The binder covered a surface of a MADS-box domain-containing protein from Pentapetalae formed by a helix, an adjacent strand and the short stretch beyond it. It was a nanobody, numbered here sequentially along its chain.

Target sequence: MNIMVRGKIQMKRIENATSRQVTFSKRRNGLLKKAYELSVLCDAEVAVIIFSQKGRLYEFSSTEYVFLS

Starting nanobody: QVQLQESGGGLEQAGDSLRLSCAASGLTSSRNNRGWFRQAPGKEREFVAYISSSGSTTYYTNSVKGRFTISRDNAKNTVYLQMNSLKPEDTAVYYCARDDGPFISTDPDLYEYWGQGTQVTVSS

Structure prediction before any mutation:
Amino acid sequence: MNIMVRGKIQMKRIENATSRQVTFSKRRNGLLKKAYELSVLCDAEVAVIIFSQKGRLYEFSSTEYVFLS
Amino acid sequence: QVQLQESGGGLEQAGDSLRLSCAASGLTSSRNNRGWFRQAPGKEREFVAYISSSGSTTYYTNSVKGRFTISRDNAKNTVYLQMNSLKPEDTAVYYCARDDGPFISTDPDLYEYWGQGTQVTVSS
Repeated sequence: MNIMVRGKIQMKRIENATSRQVTFSKRRNGLLKKAYELSVLCDAEVAVIIFSQKGRLYEFSSTEYVFLS
Repeated sequence: QVQLQESGGGLEQAGDSLRLSCAASGLTSSRNNRGWFRQAPGKEREFVAYISSSGSTTYYTNSVKGRFTISRDNAKNTVYLQMNSLKPEDTAVYYCARDDGPFISTDPDLYEYWGQGTQVTVSS
């Protein structure tokens, strides 16, 4: 269980499986969104590749080069 | 409103080929990433193949690499799945899906639009 402190989360594994999945989905979406924003707003070349615990792939690439294609 | 319609499913023998089509209507977005998923009885819906809007990026689940090819014809607003060397384990209902976002994913929850499915059955 994460301790909810303003501006920082204690870095340890979330033990509750449902809470872990909710946090993964939220953080994953935020990371991908930030990568996309960095690419568009700043003309940066960015690639982000995420595999979930179940092996699901989530990917952004600002170029047509993707890790697994 | 976006609508997707699969066609081309049927009964095949192992080793045969089959091509599925997914026609889309009601589309106005420049992003039009498409995927194929499949669901066998008693199993979760699983990712099969992805193609980007331009057709330049494709991705396949490992069990179909080298046998299946995803393609698109943007003039007809249609994507295809060419399935060669069919195996009994390819038996499933095949669904096409669409995502308008900038991300590639094998997670069905990230796809907003779905077809009704077409059955593919492969006998040994």

The binder's CDR3 ran along target strand residues Arg56 to Phe60 and reached Leu32 and Tyr36 on the helix, while CDR2 lay by target Glu64. All structures and effects were computed, not measured by experiment. Each variant was built on the best design so far and compared with it.

The binder carrying Thr57→Ile and Asp107→Ser showed a large loss of predicted affinity. In CDR2, Thr57 had rested against target Val66. In CDR3, Asp107 had formed a salt bridge with target Arg56 and a hydrogen bond to target Tyr58. Losing that charge was a plausible cause, but the variant could not be placed reliably.

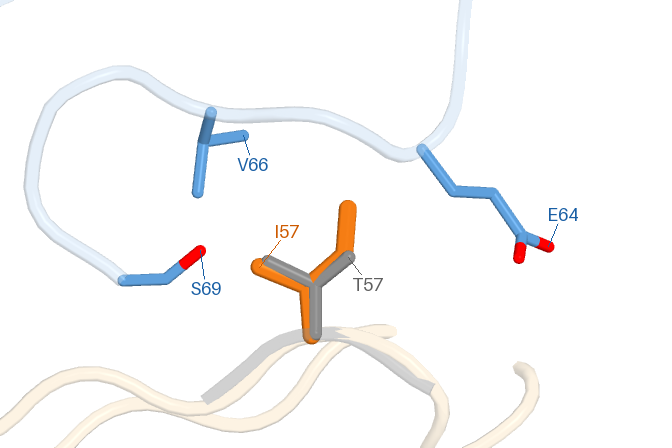
Thr57→Ile, laid onto the earlier pose near target Glu64 and Val66, with the old side chain gray, the new one orange and target residues blue. Only one of the repeated predictions is pictured each time, with dashes for its possible hydrogen bonds; the text goes by what most predictions agree on, which may be fewer bonds.

With Arg31→Asp and Thr106→Tyr, predicted binding fell sharply, and no dependable pose emerged. Arg31 in CDR1 had hydrogen-bonded to target Tyr36. Thr106 in CDR3 had bonded to the backbone of target Leu57 through both its own backbone and its hydroxyl, an arrangement tyrosine probably could not reproduce.

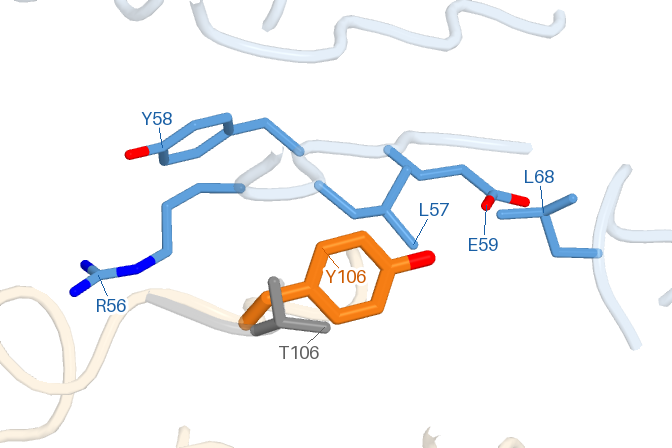
Thr106→Tyr, laid onto the earlier pose beside target Arg56, Leu57 and Tyr58.

The computed effect of Pro102→Trp with Asp107→Trp was strongly negative. Pro102 in CDR3 had lain against target Tyr36 and Phe60. The pair added considerable bulk and removed the charge facing target Arg56, but the uncertain structure left the cause open.

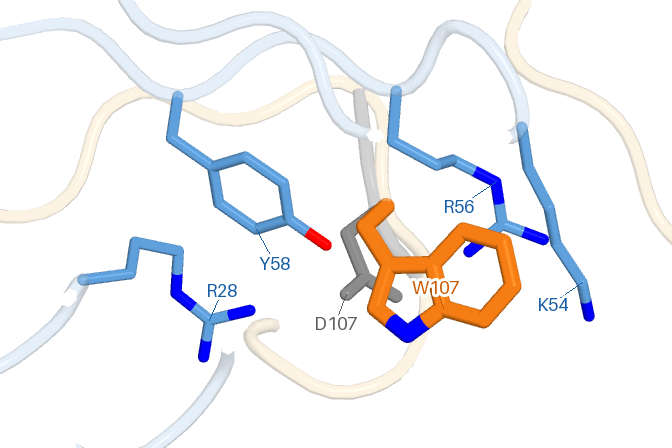
Asp107→Trp, laid onto the earlier pose near target Arg56 and Tyr58.

The modelled interface for Phe103→Tyr with Thr106→Val was far worse, and its geometry was unresolved. Phe103 in CDR3 had nestled among target Leu32, Tyr36 and Phe60. One substitution brought a hydroxyl to this hydrophobic patch, and the other removed the hydroxyl bonded to the target strand.

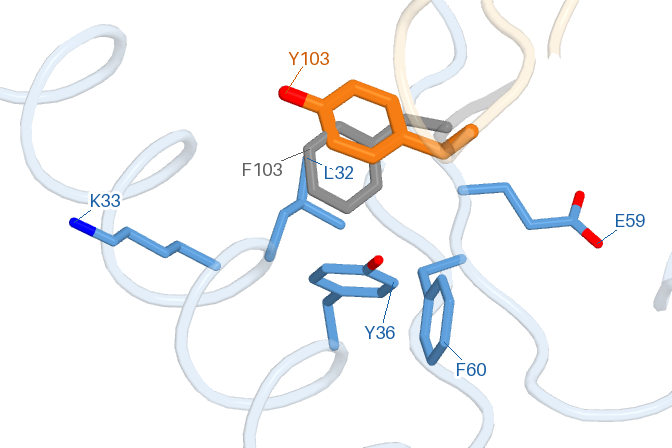
Phe103→Tyr, laid onto the earlier pose among target Leu32, Tyr36 and Phe60.

For Ser56→Gly with Leu110→Glu, predicted affinity improved. In CDR3, Glu110 kept leucine's contact with target Tyr58 and added a salt bridge to target Arg28. Gly56 gave up serine's hydrogen bond to target Glu64, but binder Ser54 and Thr57 now bonded to that residue. The new charge pair may have helped, although neither change was tested alone. Both were carried forward.

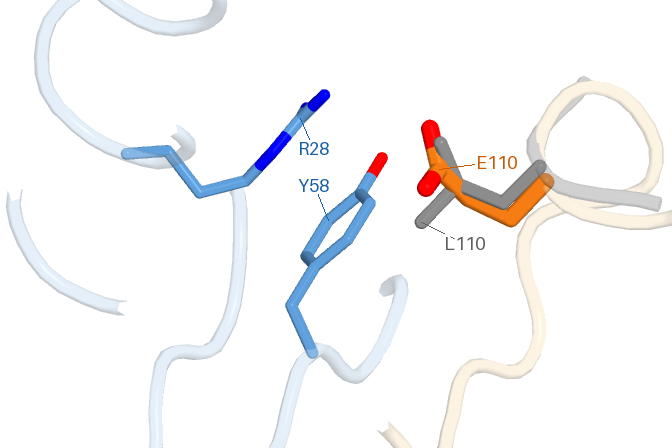
Leu110→Glu beside target Arg28 and Tyr58.

Under Ser54→Asn with Asp107→Gly, the interaction was predicted to be disfavoured. Asn54 lost serine's hydrogen bond to target Glu64, and Gly107 only grazed the strand. Binder Asp109 picked up bonds to target Arg28 and Tyr58, apparently without making up the loss.

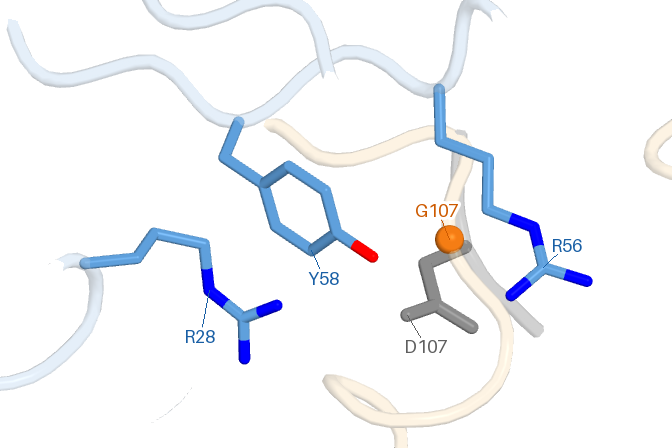
Asp107→Gly near target Arg28, Arg56 and Tyr58.

The binder carrying Ser105→Ile and Thr106→Ile lost much of its predicted affinity and had no trustworthy pose. Both original CDR3 side chains had hydrogen-bonded to the backbone of target Leu57, which isoleucine's hydrocarbon side chain cannot do.

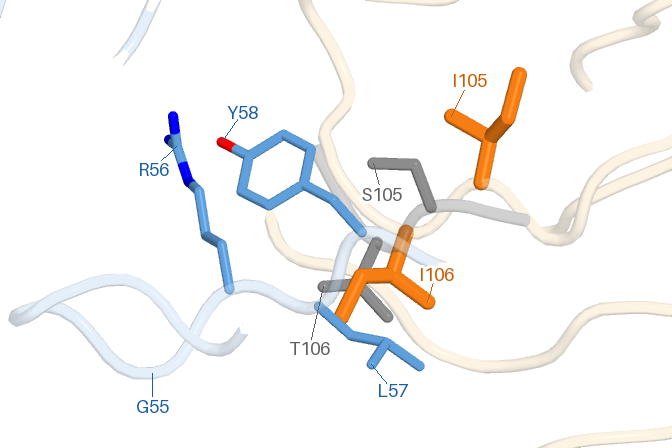
Ser105→Ile and Thr106→Ile, laid onto the earlier pose along target Gly55 to Tyr58.

With Gly56→Val and Thr106→Met, modelled binding dropped steeply. Valine may have constrained CDR2 near target Glu64, and methionine lacked the hydroxyl that had engaged target Leu57. The model was too uncertain to distinguish these explanations.

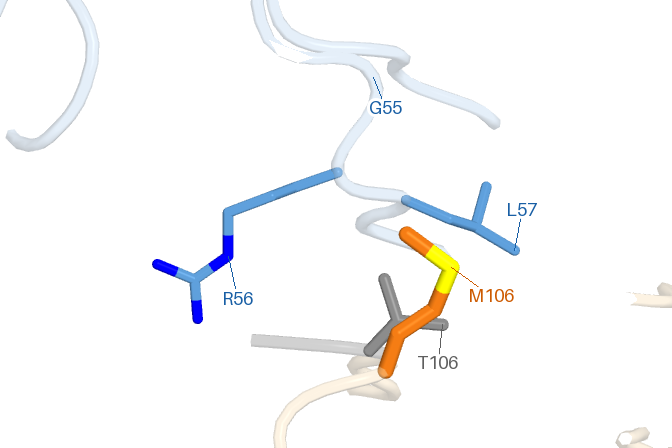
Thr106→Met beside target Gly55, Arg56 and Leu57.

Pro102→Phe with Thr106→Arg was computed to be very unfavourable, and the binder found no convincing placement. The pair put an aromatic ring at the position facing target Tyr36 and Phe60, and a long, positive side chain near target Arg56, where repulsion was possible.

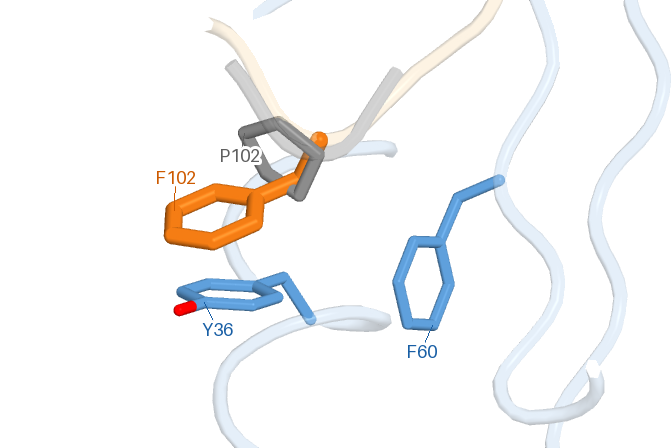
Pro102→Phe, laid onto the earlier pose by target Tyr36 and Phe60.

The modelled interface for Ser54→Asp was worse. A hydrogen bond to target Glu64 gave way to a negative charge close to that glutamate, and binder Thr106 lost its packing against target Leu57. Repulsion probably contributed, though the earlier neutral asparagine had also failed to keep the bond.

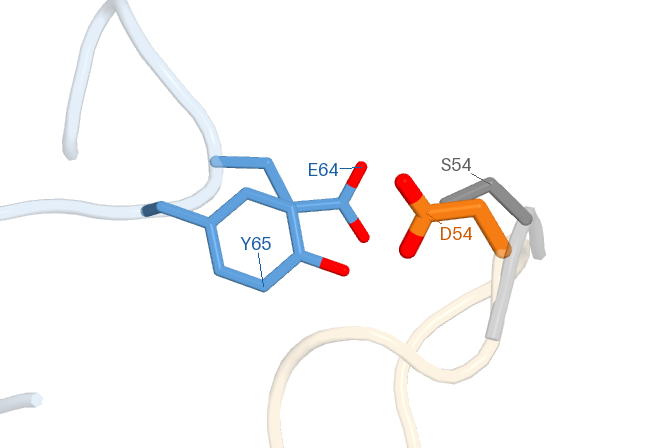
Ser54→Asp near target Glu64 and Tyr65.

For Phe103→Trp with Glu110→Gly, predicted affinity declined greatly, leaving the pose in doubt. Glycine removed the salt bridge to target Arg28, while tryptophan may have been too large for the space by target Leu32 and Phe60.

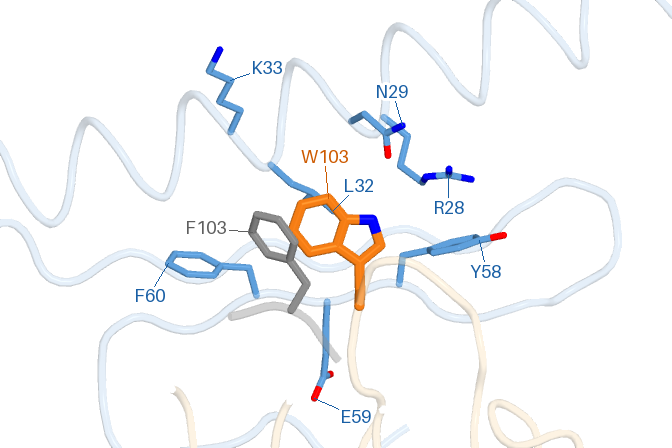
Phe103→Trp near target Leu32, Tyr58 and Phe60.

Under Pro102→Phe with Glu112→Asp, the interaction was predicted to be favoured, and both substitutions were kept. Phe102 retained proline's contacts with target Tyr36 and Phe60 and extended to Leu32 and Lys33. Binder Tyr50 gained a hydrogen bond to target Glu59, although a few contacts lapsed, including that of binder Phe103 with target Tyr36. Position 112 in CDR3 made no lasting contact before or after, so broader packing by the ring was the likelier explanation. This also cast suspicion on Thr106→Arg in the earlier pairing.

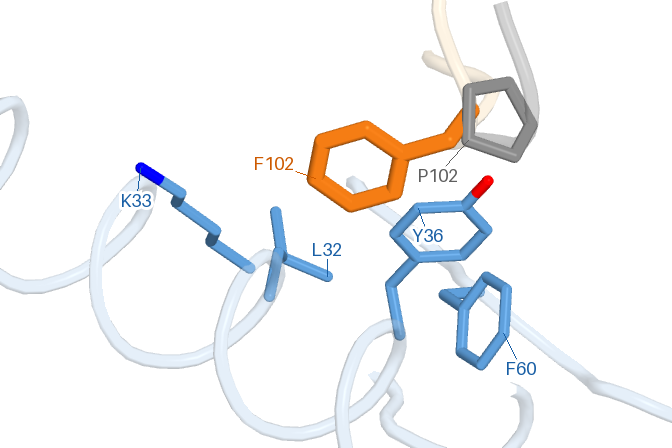
Pro102→Phe against target Leu32, Lys33, Tyr36 and Phe60.

The binder carrying Phe103→Tyr showed essentially no change in predicted affinity, and phenylalanine stayed. Tyrosine preserved the contacts with target Leu32 and Phe60 and also touched Tyr58. This tolerance pointed to Thr106→Val as the trouble in the earlier pair, although the surrounding design had since changed.

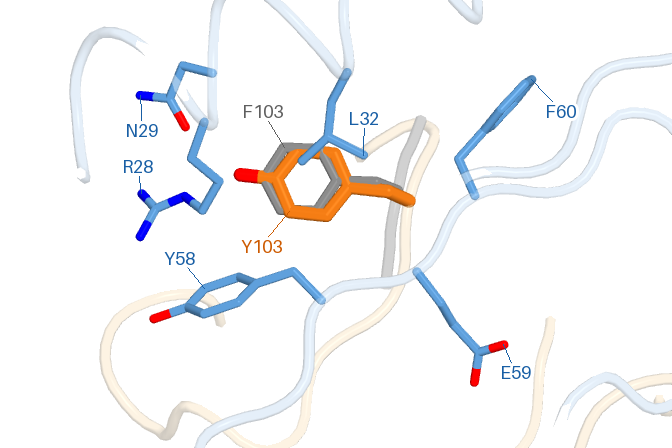
Phe103→Tyr among target Leu32, Tyr58 and Phe60.

With Phe103→Leu and Asp107→Phe, predicted binding was much weaker and no reliable complex formed in the model. The variant gave up both an aromatic ring against target Phe60 and the salt bridge to target Arg56, and either loss could have mattered.

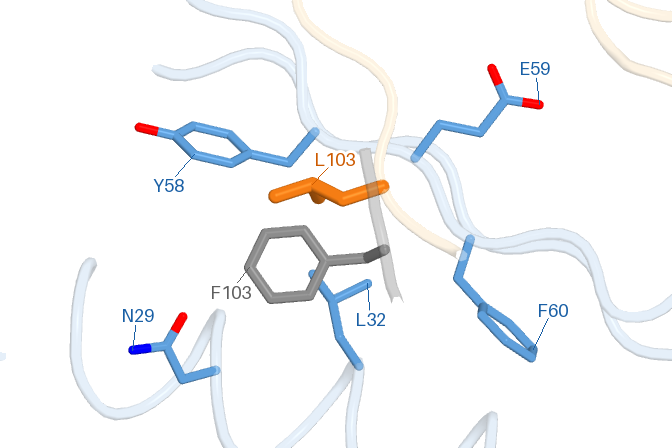
Phe103→Leu near target Leu32 and Phe60.

The computed effect of Ile104→Leu with Ser105→Thr was positive, and both were retained. Leu104 in CDR3 kept the backbone pairing and packing with target Glu59. Thr105, still bearing a hydroxyl, kept the bond to target Leu57 and the contact with Tyr58. Binder Tyr50 newly leaned on target Leu57, but the contacts otherwise said little about the gain.

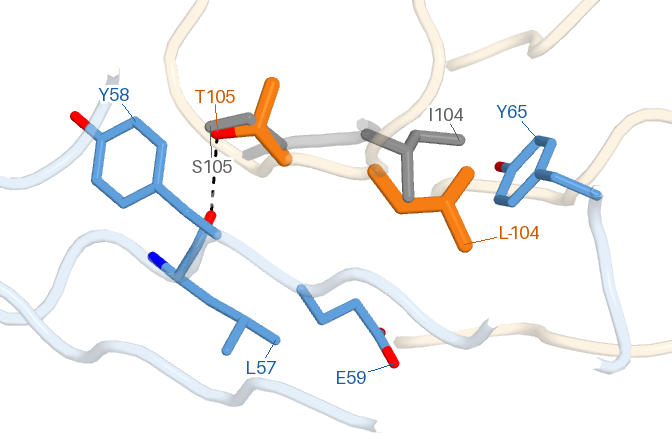
Ile104→Leu and Ser105→Thr along target Leu57, Tyr58 and Glu59.

The modelled interface for Gly101→Arg was better, and the substitution was adopted. Like glycine, this CDR3 arginine only brushed target Tyr65. Binder Leu104 gained packing against that tyrosine, while binder Arg31 lost its bond to target Tyr36. The benefit may have been indirect, through loop shape, but the contacts did not establish this.

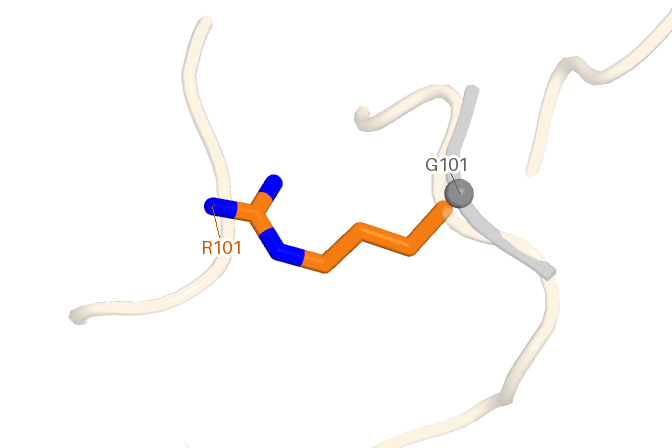
Gly101→Arg, with no target residue close enough to be drawn.

This last variant was the best overall, combining Ser56→Gly, Gly101→Arg, Pro102→Phe, Ile104→Leu, Ser105→Thr, Leu110→Glu and Glu112→Asp. It had a confidently modelled interface and was predicted to bind far better than the starting nanobody.

Final nanobody: QVQLQESGGGLEQAGDSLRLSCAASGLTSSRNNRGWFRQAPGKEREFVAYISSSGGTTYYTNSVKGRFTISRDNAKNTVYLQMNSLKPEDTAVYYCARDDRFFLTTDPDEYDYWGQGTQVTVSS

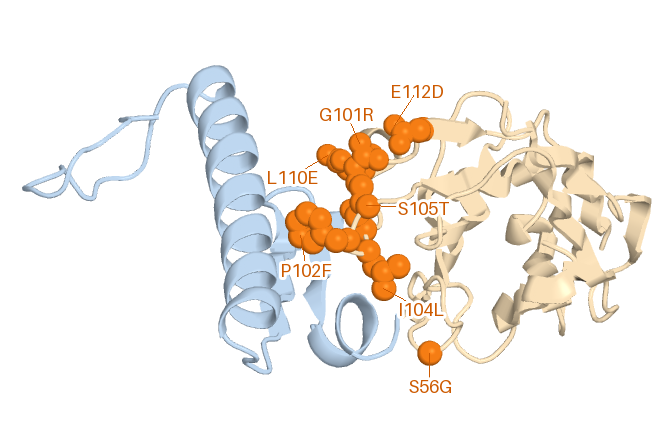
The final complex, with the target pale blue, the binder pale orange and side chains that differ from the start as orange spheres.

Against this target, the predictions favoured a CDR3 paired with the strand through the backbones of binder residues 104 and 106, with small hydroxyl-bearing side chains at 105 and 106 bonding to target Leu57. They favoured aromatic rings at binder positions 102 and 103 over target Leu32 and Phe60, and acidic residues at 107 and 110 opposite target Arg56 and Arg28. In CDR2, they preferred serine at 54 as a hydrogen-bond donor to target Glu64, and a negative charge there was best avoided. Every variant that replaced binder Thr106 or Asp107 was predicted to bind more weakly. Each also carried another substitution, but the pattern argued for leaving both residues in place.